# A nanobody against a cyanobacterial DUF4279 protein

The starting design was a 113-residue nanobody that set its three binding loops, CDR1, CDR2 and CDR3, against a largely acidic surface of a DUF4279 domain-containing protein from Cyanobacteriota.

Target sequence: MDKINEIYAYFRLSGVDLDPDEITAKVGIEPTETWKTGDLIIRPKGRRVTRKFSLWKVKSKLDPLGELDPTEVLDLHVESVFEQLEPGWESLVKICRDYDALICGVVYVYTDMPAICLTKENIKKISELNAGIDIDVYARIKE

Starting nanobody: EVQLVESGGGVVQPGGSLRLSCVASRILSRFSIMAWYRQTPGNQRDWLATIAGFGRTYYADSVKGRFTVSRDNAKNTVYLQMNSLRPEDTALYYCRDENRKYWGQGTLVTVSS

The two are predicted to dock like this:
Amino acid sequence: MDKINEIYAYFRLSGVDLDPDEITAKVGIEPTETWKTGDLIIRPKGRRVTRKFSLWKVKSKLDPLGELDPTEVLDLHVESVFEQLEPGWESLVKICRDYDALICGVVYVYTDMPAICLTKENIKKISELNAGIDIDVYARIKE
Amino acid sequence: EVQLVESGGGVVQPGGSLRLSCVASRILSRFSIMAWYRQTPGNQRDWLATIAGFGRTYYADSVKGRFTVSRDNAKNTVYLQMNSLRPEDTALYYCRDENRKYWGQGTLVTVSS
Repeated sequence: MDKINEIYAYFRLSGVDLDPDEITAKVGIEPTETWKTGDLIIRPKGRRVTRKFSLWKVKSKLDPLGELDPTEVLDLHVESVFEQLEPGWESLVKICRDYDALICGVVYVYTDMPAICLTKENIKKISELNAGIDIDVYARIKE
Repeated sequence: EVQLVESGGGVVQPGGSLRLSCVASRILSRFSIMAWYRQTPGNQRDWLATIAGFGRTYYADSVKGRFTVSRDNAKNTVYLQMNSLRPEDTALYYCRDENRKYWGQGTLVTVSS
């Protein structure tokens, strides 16, 4: 049974002094994931490390789109993030001036390498947030 | 409470056309991502078409060129125009709000002579 490529996107804010609860209160949007500077992480084999900065993250909610043209999948996930951010957009634009804002794409390649494409409309919205773009591609994953 | 209501299904001859409607009970934003699926008995729902924010549309290969998805934000409605219908298009058709994971109850399309 053949695997399909797995793609998602998320918005993140990060900063050493960022308080995720304050971000949620100011923006009015429940994040997908948060952590605070100093939170403990237990790595494989029991290694203990701490978070070096805080994070506030909203991830795309789309299911896998098996028949969708792969060149269009990342852009649609970015749109899924933007719909979730819309109710707090004005607050978020102001907050992004104070923190490191990114739109992130994550691509797991199991079949052919997909094109990485964003529409003009989504690029404009990224720019409104004063956000960078970071795309992680994990190629040649075999199982 | 139902949040998406499909309509416009019916019986049509091969080669015919139908227009399905999906009315949302809440206001759709310009970022809303809405899609159409169909299901035959004993099978999973198949994705057909998506209309994303700013009006971009996407289609499964099986319907590309025959089906057109559109929206009317003033009416909180998404449409699926189905042309050149074939007996294999017979199915229960659903709309979905992709971020909110809401489904409608479906509308039946039967293509038969």

Numbering runs sequentially along each chain and follows no antibody scheme. Every structure and outcome here came from computational prediction, and none was measured in an assay.

CDR1 lay along the target helix bearing Leu76, Glu79, Ser80 and Glu83. CDR2 reached from that helix toward the target's Thr119 and Glu121 on one side and Leu68 and Glu72 on the other. CDR3 spanned the helix and the target loop holding Lys61 and Asp63, while the nanobody's framework Trp47 leaned on the same loop farther along. Each variant was built on the current lead, initially the starting design, and compared with it.

## CDR1 and CDR2 along the target's helices

Methionine in place of the nanobody's Ile33 lowered predicted affinity. Isoleucine had nestled among the target's Leu62, Leu76, Glu79 and Ser80, and with methionine the model could not place the nanobody reliably. Both side chains are hydrophobic, so this site probably favored the compact, branched shape over a longer, flexible one.

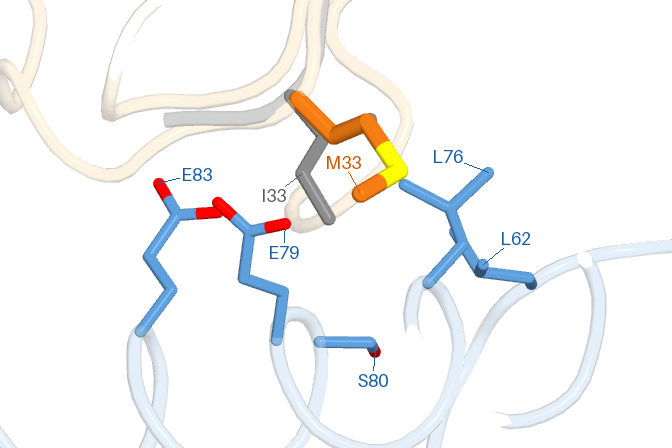
Methionine in place of Ile33, overlaid on the earlier pose near target Leu62, Leu76, Glu79 and Ser80, with the old side chain gray, the new one orange and target residues blue. These views use one predicted model apiece and draw its polar contacts as dashes; the text follows the consensus of the predictions, so the two can differ.

With glutamine in place of Thr57, in CDR2, predicted affinity was about the same. Neither residue held a lasting contact with the target. A salt bridge appeared elsewhere, between the nanobody's Arg26 and the target's Glu83, but brought no clear benefit, and the lead was unchanged.

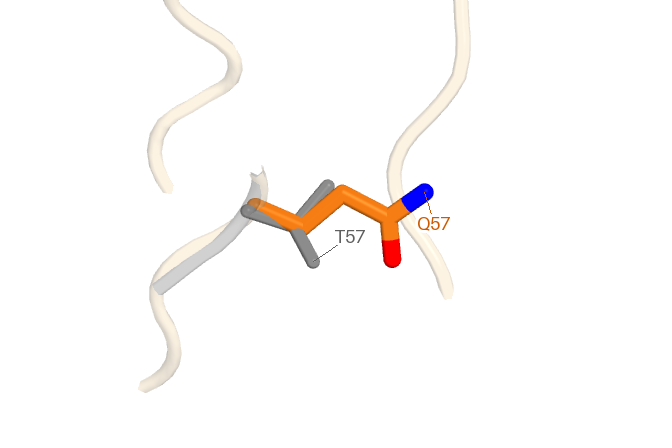
Glutamine in place of Thr57, with no target residue near enough to draw.

Asparagine in place of Phe54, also in CDR2, made the nanobody far less likely to bind, by the model. The phenyl ring had rested against the target's Glu121, and the variant had no dependable placement. Glutamate has a short hydrocarbon stem that a broad ring can cover, which a small polar amide probably could not do.

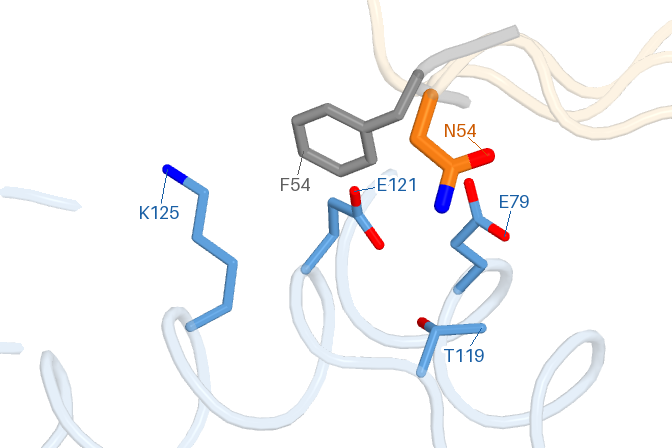
Asparagine in place of Phe54, overlaid on the earlier pose near target Glu79, Thr119, Glu121 and Lys125.

A variant with lysine in place of Arg30 and asparagine in place of Ile33, both in CDR1, underperformed badly in silico. Its position on the target was uncertain. Lysine kept the positive charge that had sat near the target's Lys125, while asparagine put a polar group where isoleucine had met the target's Leu62 and Leu76. The latter is a plausible cause, but the two effects could not be separated.

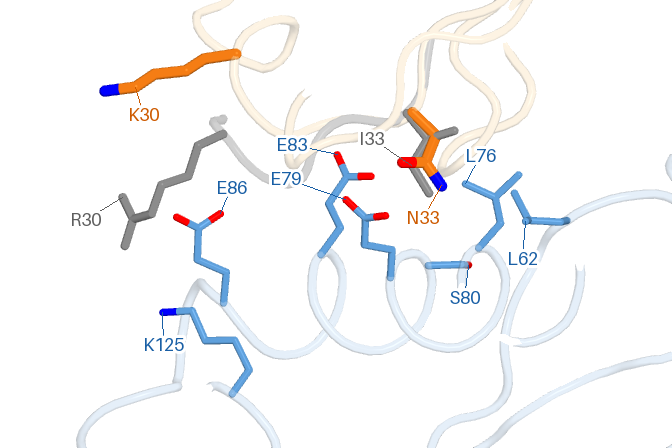
Lysine in place of Arg30 and asparagine in place of Ile33, overlaid on the earlier pose near target Leu62, Leu76, Glu86 and Lys125.

## Around the target's Glu83 and Thr119

Predicted affinity fell steeply with glutamate in place of Phe31, in CDR1, and threonine in place of Asn99, in CDR3. Phe31 had lain against the target's Phe82, Glu83, Glu86 and Lys125, and Asn99 had hydrogen-bonded to Glu83 and to the side chain and backbone of Ser80. No trustworthy complex emerged. Either substitution could have been responsible: one brought negative charge to an acidic patch, and the other removed a well-connected amide.

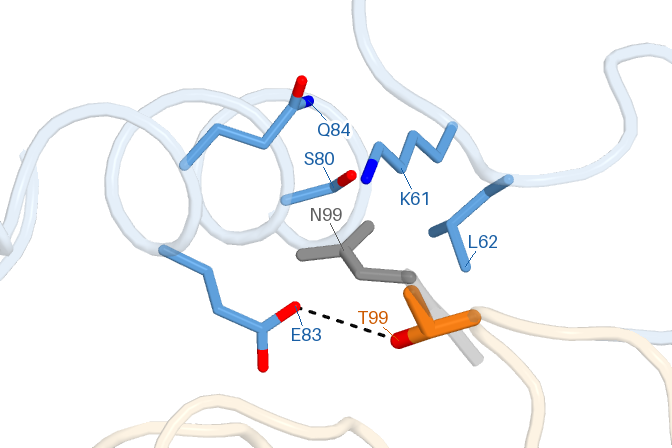
Threonine in place of Asn99, near target Leu62, Ser80, Glu83 and Gln84.

Leucine in place of Arg56, in CDR2, left the nanobody much less likely to bind, by the model. Arginine had leaned on the target's Thr119, and the leucine variant found no secure position. Hydrophobic bulk was apparently a poor replacement for a long, positively charged side chain near so many target carboxylates.

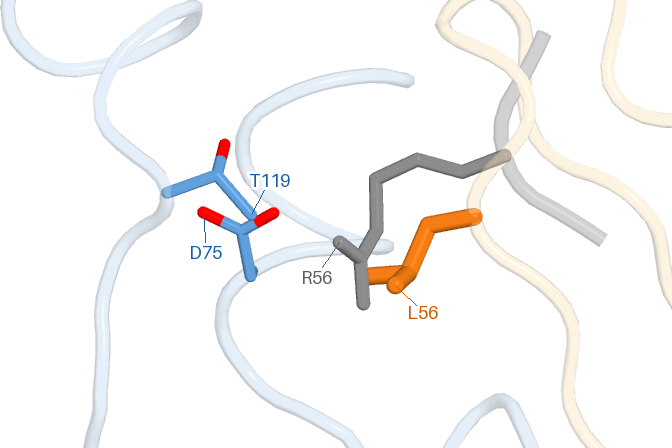
Leucine in place of Arg56, near target Asp75 and Thr119.

Serine in place of Arg56 also gave far lower predicted affinity, again without a reliable placement. Serine is polar but probably too short to reach the target's Thr119. With a nonpolar and a polar replacement both faring poorly, arginine's reach, its charge or both seemed to matter.

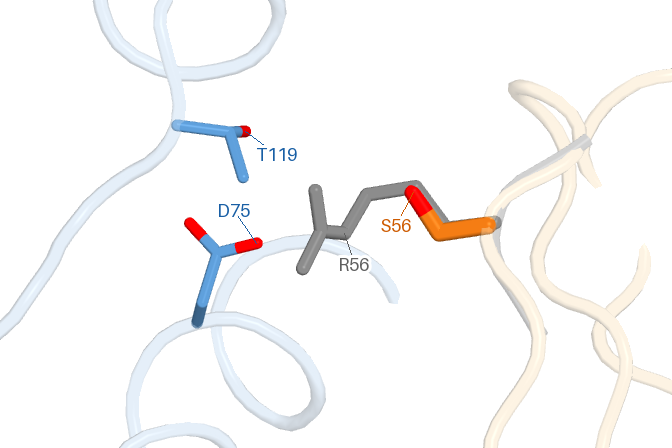
Serine in place of Arg56, overlaid on the earlier pose near target Asp75 and Thr119.

Tyrosine in place of Phe31, combined with valine in place of Ala52 in CDR2, underperformed by a wide margin in silico. The model was unsure how this variant sat. Tyrosine added a hydroxyl to the ring beside the target's Phe82, and valine enlarged a residue that had only grazed the target's Leu76 and Glu79. Crowding at either site was possible, but neither substitution was tried alone.

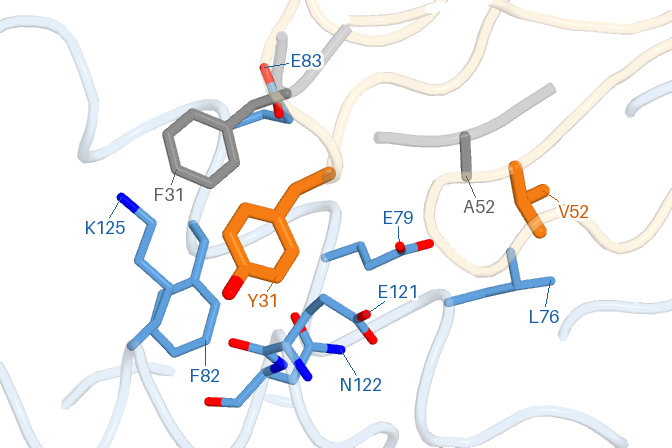
Tyrosine in place of Phe31 and valine in place of Ala52, near target Leu76, Glu79, Phe82 and Lys125.

## The flanks, at the target's Lys125, Glu86 and Asp63

Isoleucine in place of Arg30, together with glutamine in place of Thr57, raised predicted affinity greatly. Arg30 had held its positive charge close to the target's Lys125, whereas neither new residue stayed in touch with the target. The salt bridge from the nanobody's Arg26 to the target's Glu83 reappeared, and the nanobody's Trp47 lost contact with the target's Leu68.

Glutamine alone had produced that same bridge with little effect, so the gain pointed to Ile30, probably through relief of charge repulsion. Removing an unfavorable interaction can help even when nothing replaces it. This variant became the current lead, carrying both substitutions forward.

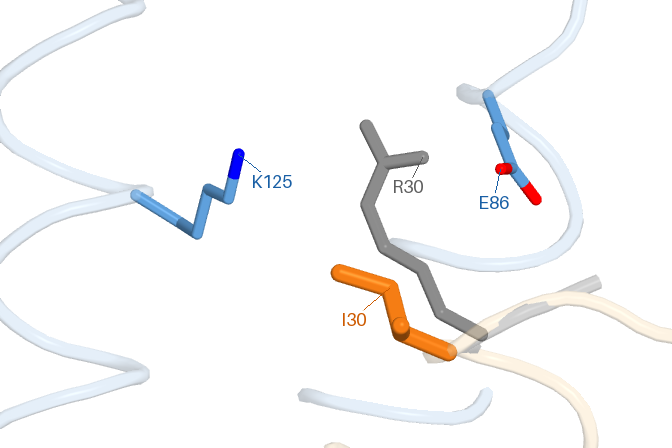
Isoleucine in place of Arg30, near target Glu86 and Lys125.

With phenylalanine in place of Ser29, in CDR1, the nanobody was far less likely to bind, by the model. Serine's hydrogen bond to the target's Glu86 vanished, and the ring found no lasting partner. The nanobody's Phe31 also came away from the target's Phe82 and Glu83, and the Arg26 bridge broke. New contacts from the nanobody's Ile33 to target Glu83, and from Phe54 to target Glu79, did not compensate. The small hydroxyl side chain may have helped keep CDR1 seated.

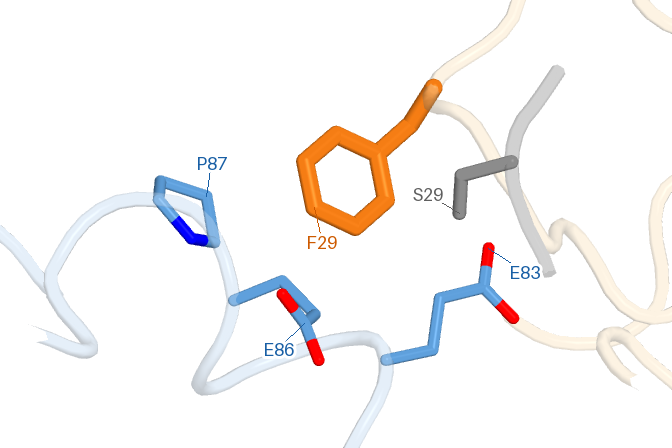
Phenylalanine in place of Ser29, with the old binder overlaid on the new pose near target Glu83, Glu86 and Pro87.

Leucine in place of Arg96, in CDR3, sharply lowered predicted affinity. Arginine had formed a salt bridge with the target's Asp63, which leucine cannot do, and the model no longer settled on a convincing complex. That charge pair probably helped secure CDR3 to the target loop.

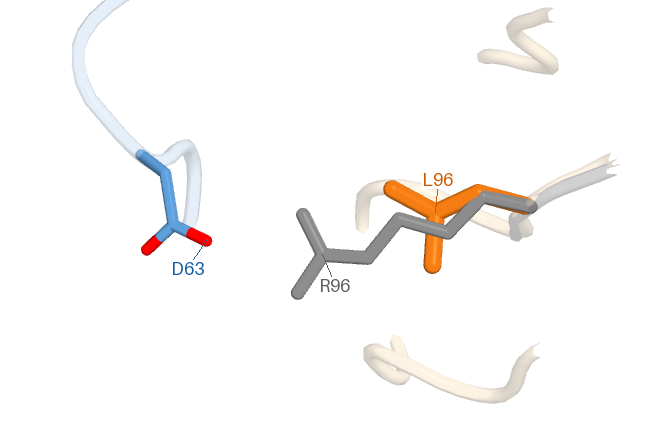
Leucine in place of Arg96, overlaid on the earlier pose near target Asp63.

## CDR2 and the surface around the target's Glu72

Leucine in place of Tyr58, in CDR2, outperformed the current lead in silico. Tyrosine had touched the target's Leu68 and Glu72, and leucine kept both while adding Leu76. The nanobody's Trp47 regained the target's Leu68, and its Arg56 gained a salt bridge to the target's Glu72. A smaller aliphatic side chain seemed to fit better between the target's leucines, and Leu58 was carried forward.

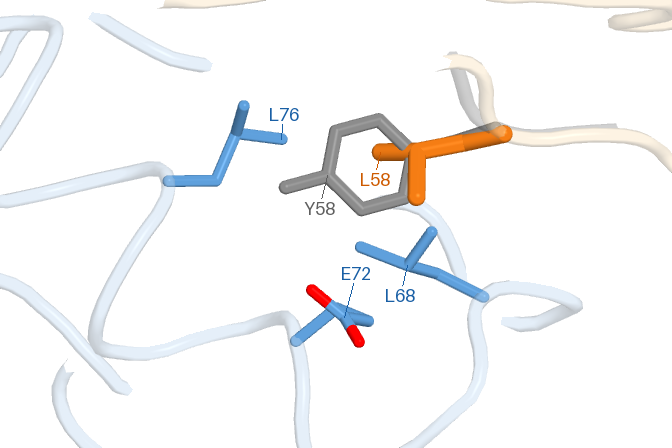
Leucine in place of Tyr58, near target Leu68, Glu72 and Leu76.

Predicted affinity was much lower with valine in place of Phe31 and isoleucine in place of Phe54. In the lead, Phe31 covered the target surface around Phe82, and Phe54 lay against the target's Glu121 and Lys125. The variant could not be positioned with confidence. Both replacements were hydrophobic, suggesting that ring size or flatness mattered at one site or both.

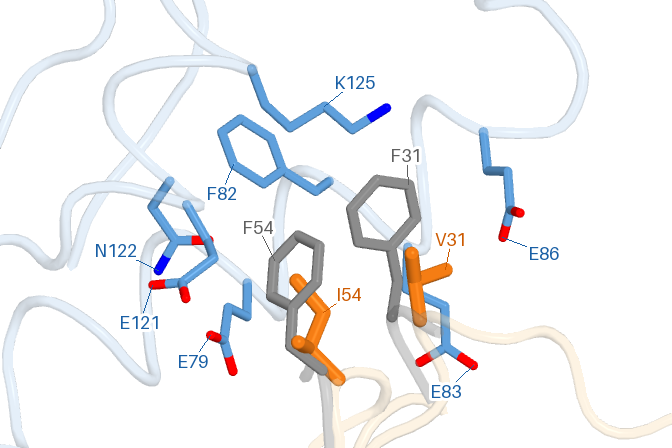
Valine in place of Phe31 and isoleucine in place of Phe54, overlaid on the earlier pose near target Phe82, Glu83, Glu121 and Lys125.

A variant carrying lysine in place of Arg56 and phenylalanine in place of Leu58 was far less likely to bind, by the model. Arg56 had by then formed salt bridges with the target's Glu72, Asp75 and Glu79, and lysine kept all but Glu72. Phenylalanine touched the same target residues as leucine had. Lysine's single amino group may have spanned the acids less well than arginine's broad guanidinium, or the ring may have fitted poorly; the pairing left this open.

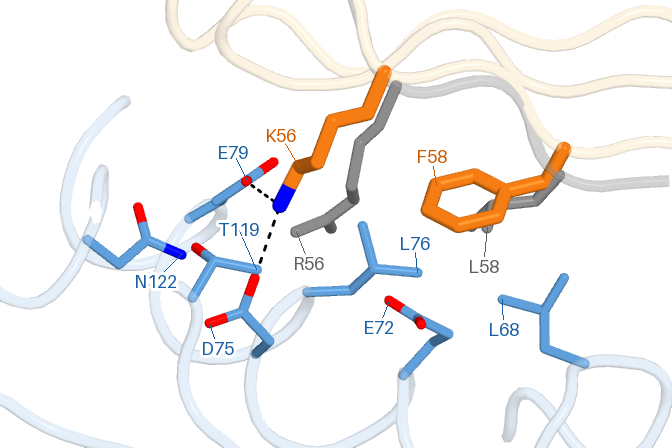
Lysine in place of Arg56 and phenylalanine in place of Leu58, near target Leu68, Glu72, Asp75, Leu76 and Glu79.

Asparagine in place of Gly55, in CDR2, gave higher predicted affinity. Neither residue engaged the target consistently, and the neighboring Arg56 lost its salt bridge to the target's Asp75, so the contacts did not explain the gain. An effect on loop shape was possible. Asn55 joined the current lead.

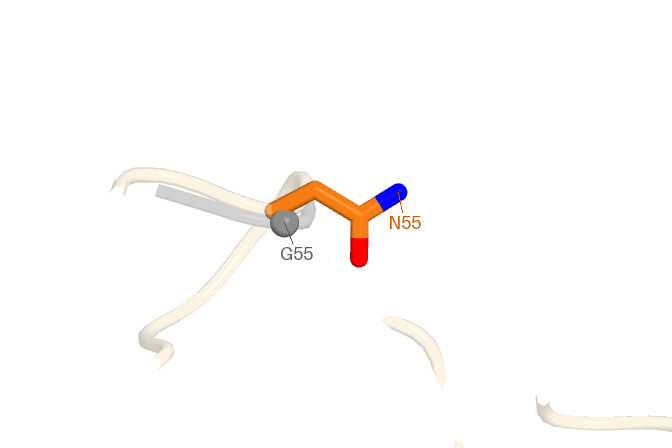
Asparagine in place of Gly55, with no target residue near enough to draw.

## Facing the target's Glu83 and Glu79

Lysine in place of Arg100, in CDR3, left predicted affinity essentially unchanged. Arginine's salt bridge to the target's Glu83 disappeared, and lysine formed no stable replacement, while the nanobody's Lys101 settled against the target's Lys61. The bridge appeared dispensable, but the lead kept arginine.

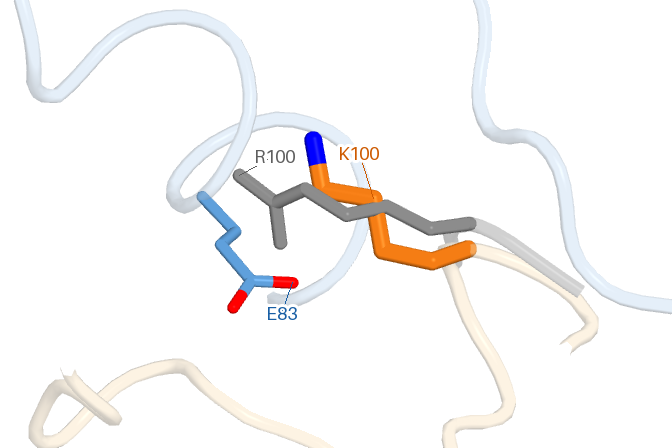
Lysine in place of Arg100, near target Glu83.

With histidine in place of Arg100, the nanobody was about as likely to bind, by the model. Histidine only brushed the target's Glu83. Around that glutamate, the nanobody's Asn99 made closer contact, Ser32 lost its hydrogen bond and the like-charged Asp97 was no longer close; Ile33 also left the target's Ser80. These shifts may have offset one another, and the lead stayed as it was.

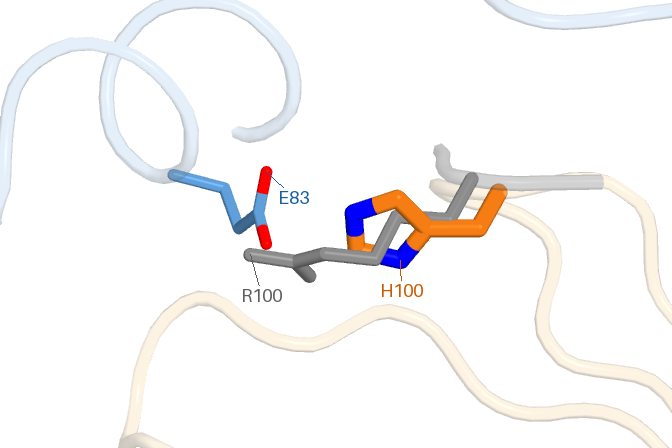
Histidine in place of Arg100, near target Glu83.

Proline in place of Gly53, in CDR2, underperformed severely in silico. Glycine's backbone had hydrogen-bonded to the target's Glu79, and the variant had no well-defined placement. Proline lacks a backbone amide hydrogen and restricts loop geometry, either of which could have disrupted this close approach.

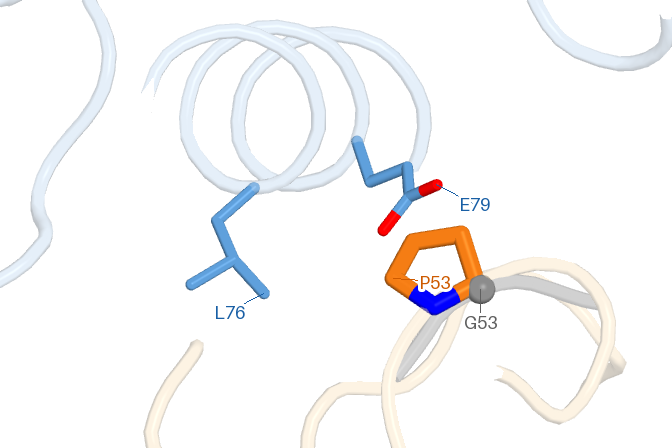
Proline in place of Gly53, overlaid on the earlier pose near target Leu76 and Glu79.

## The interface as a whole

The best design carried Ile30, Asn55, Gln57 and Leu58. Its interface was modelled with confidence, and its predicted affinity was far higher than that of the starting nanobody.

Final nanobody: EVQLVESGGGVVQPGGSLRLSCVASRILSIFSIMAWYRQTPGNQRDWLATIAGFNRQLYADSVKGRFTVSRDNAKNTVYLQMNSLRPEDTALYYCRDENRKYWGQGTLVTVSS

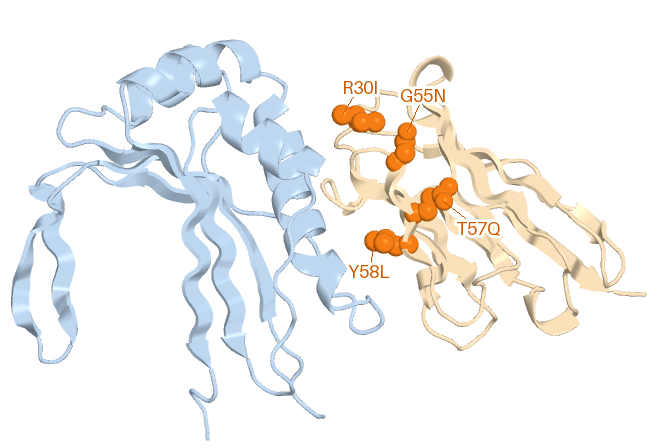
The whole final complex, with the target pale blue, the nanobody pale orange and side chains that differ from the start as orange spheres.

The predictions favored a binder with well-fitted nonpolar side chains: isoleucine at 33 against the target's Leu62 and Leu76, leucine at 58 between the target's Leu68 and Leu76, and phenylalanine at 54 over the target's Glu121 and Lys125. Phe31 against the target's Phe82 also looked worth keeping, though it was only ever changed alongside another residue.

Among polar contacts, they favored arginine at 56 facing the target's Glu72 and Glu79, arginine at 96 facing Asp63, serine at 29 beside Glu86 and glycine at 53 close to Glu79. The nanobody's Asn99 kept its hydrogen bonds to the target's Ser80 and Glu83, but its contribution was never isolated. Asparagine was preferred to glycine at 55 for unclear reasons, while positions 57 and 100 tolerated the replacements tried.

The predictions argued against positive charge at binder position 30 near the target's Lys125, a bulky ring at 29, proline at 53 and uncharged replacements for Arg56 or Arg96. Even at the nonpolar sites, they suggested that shape counted as well as hydrophobicity.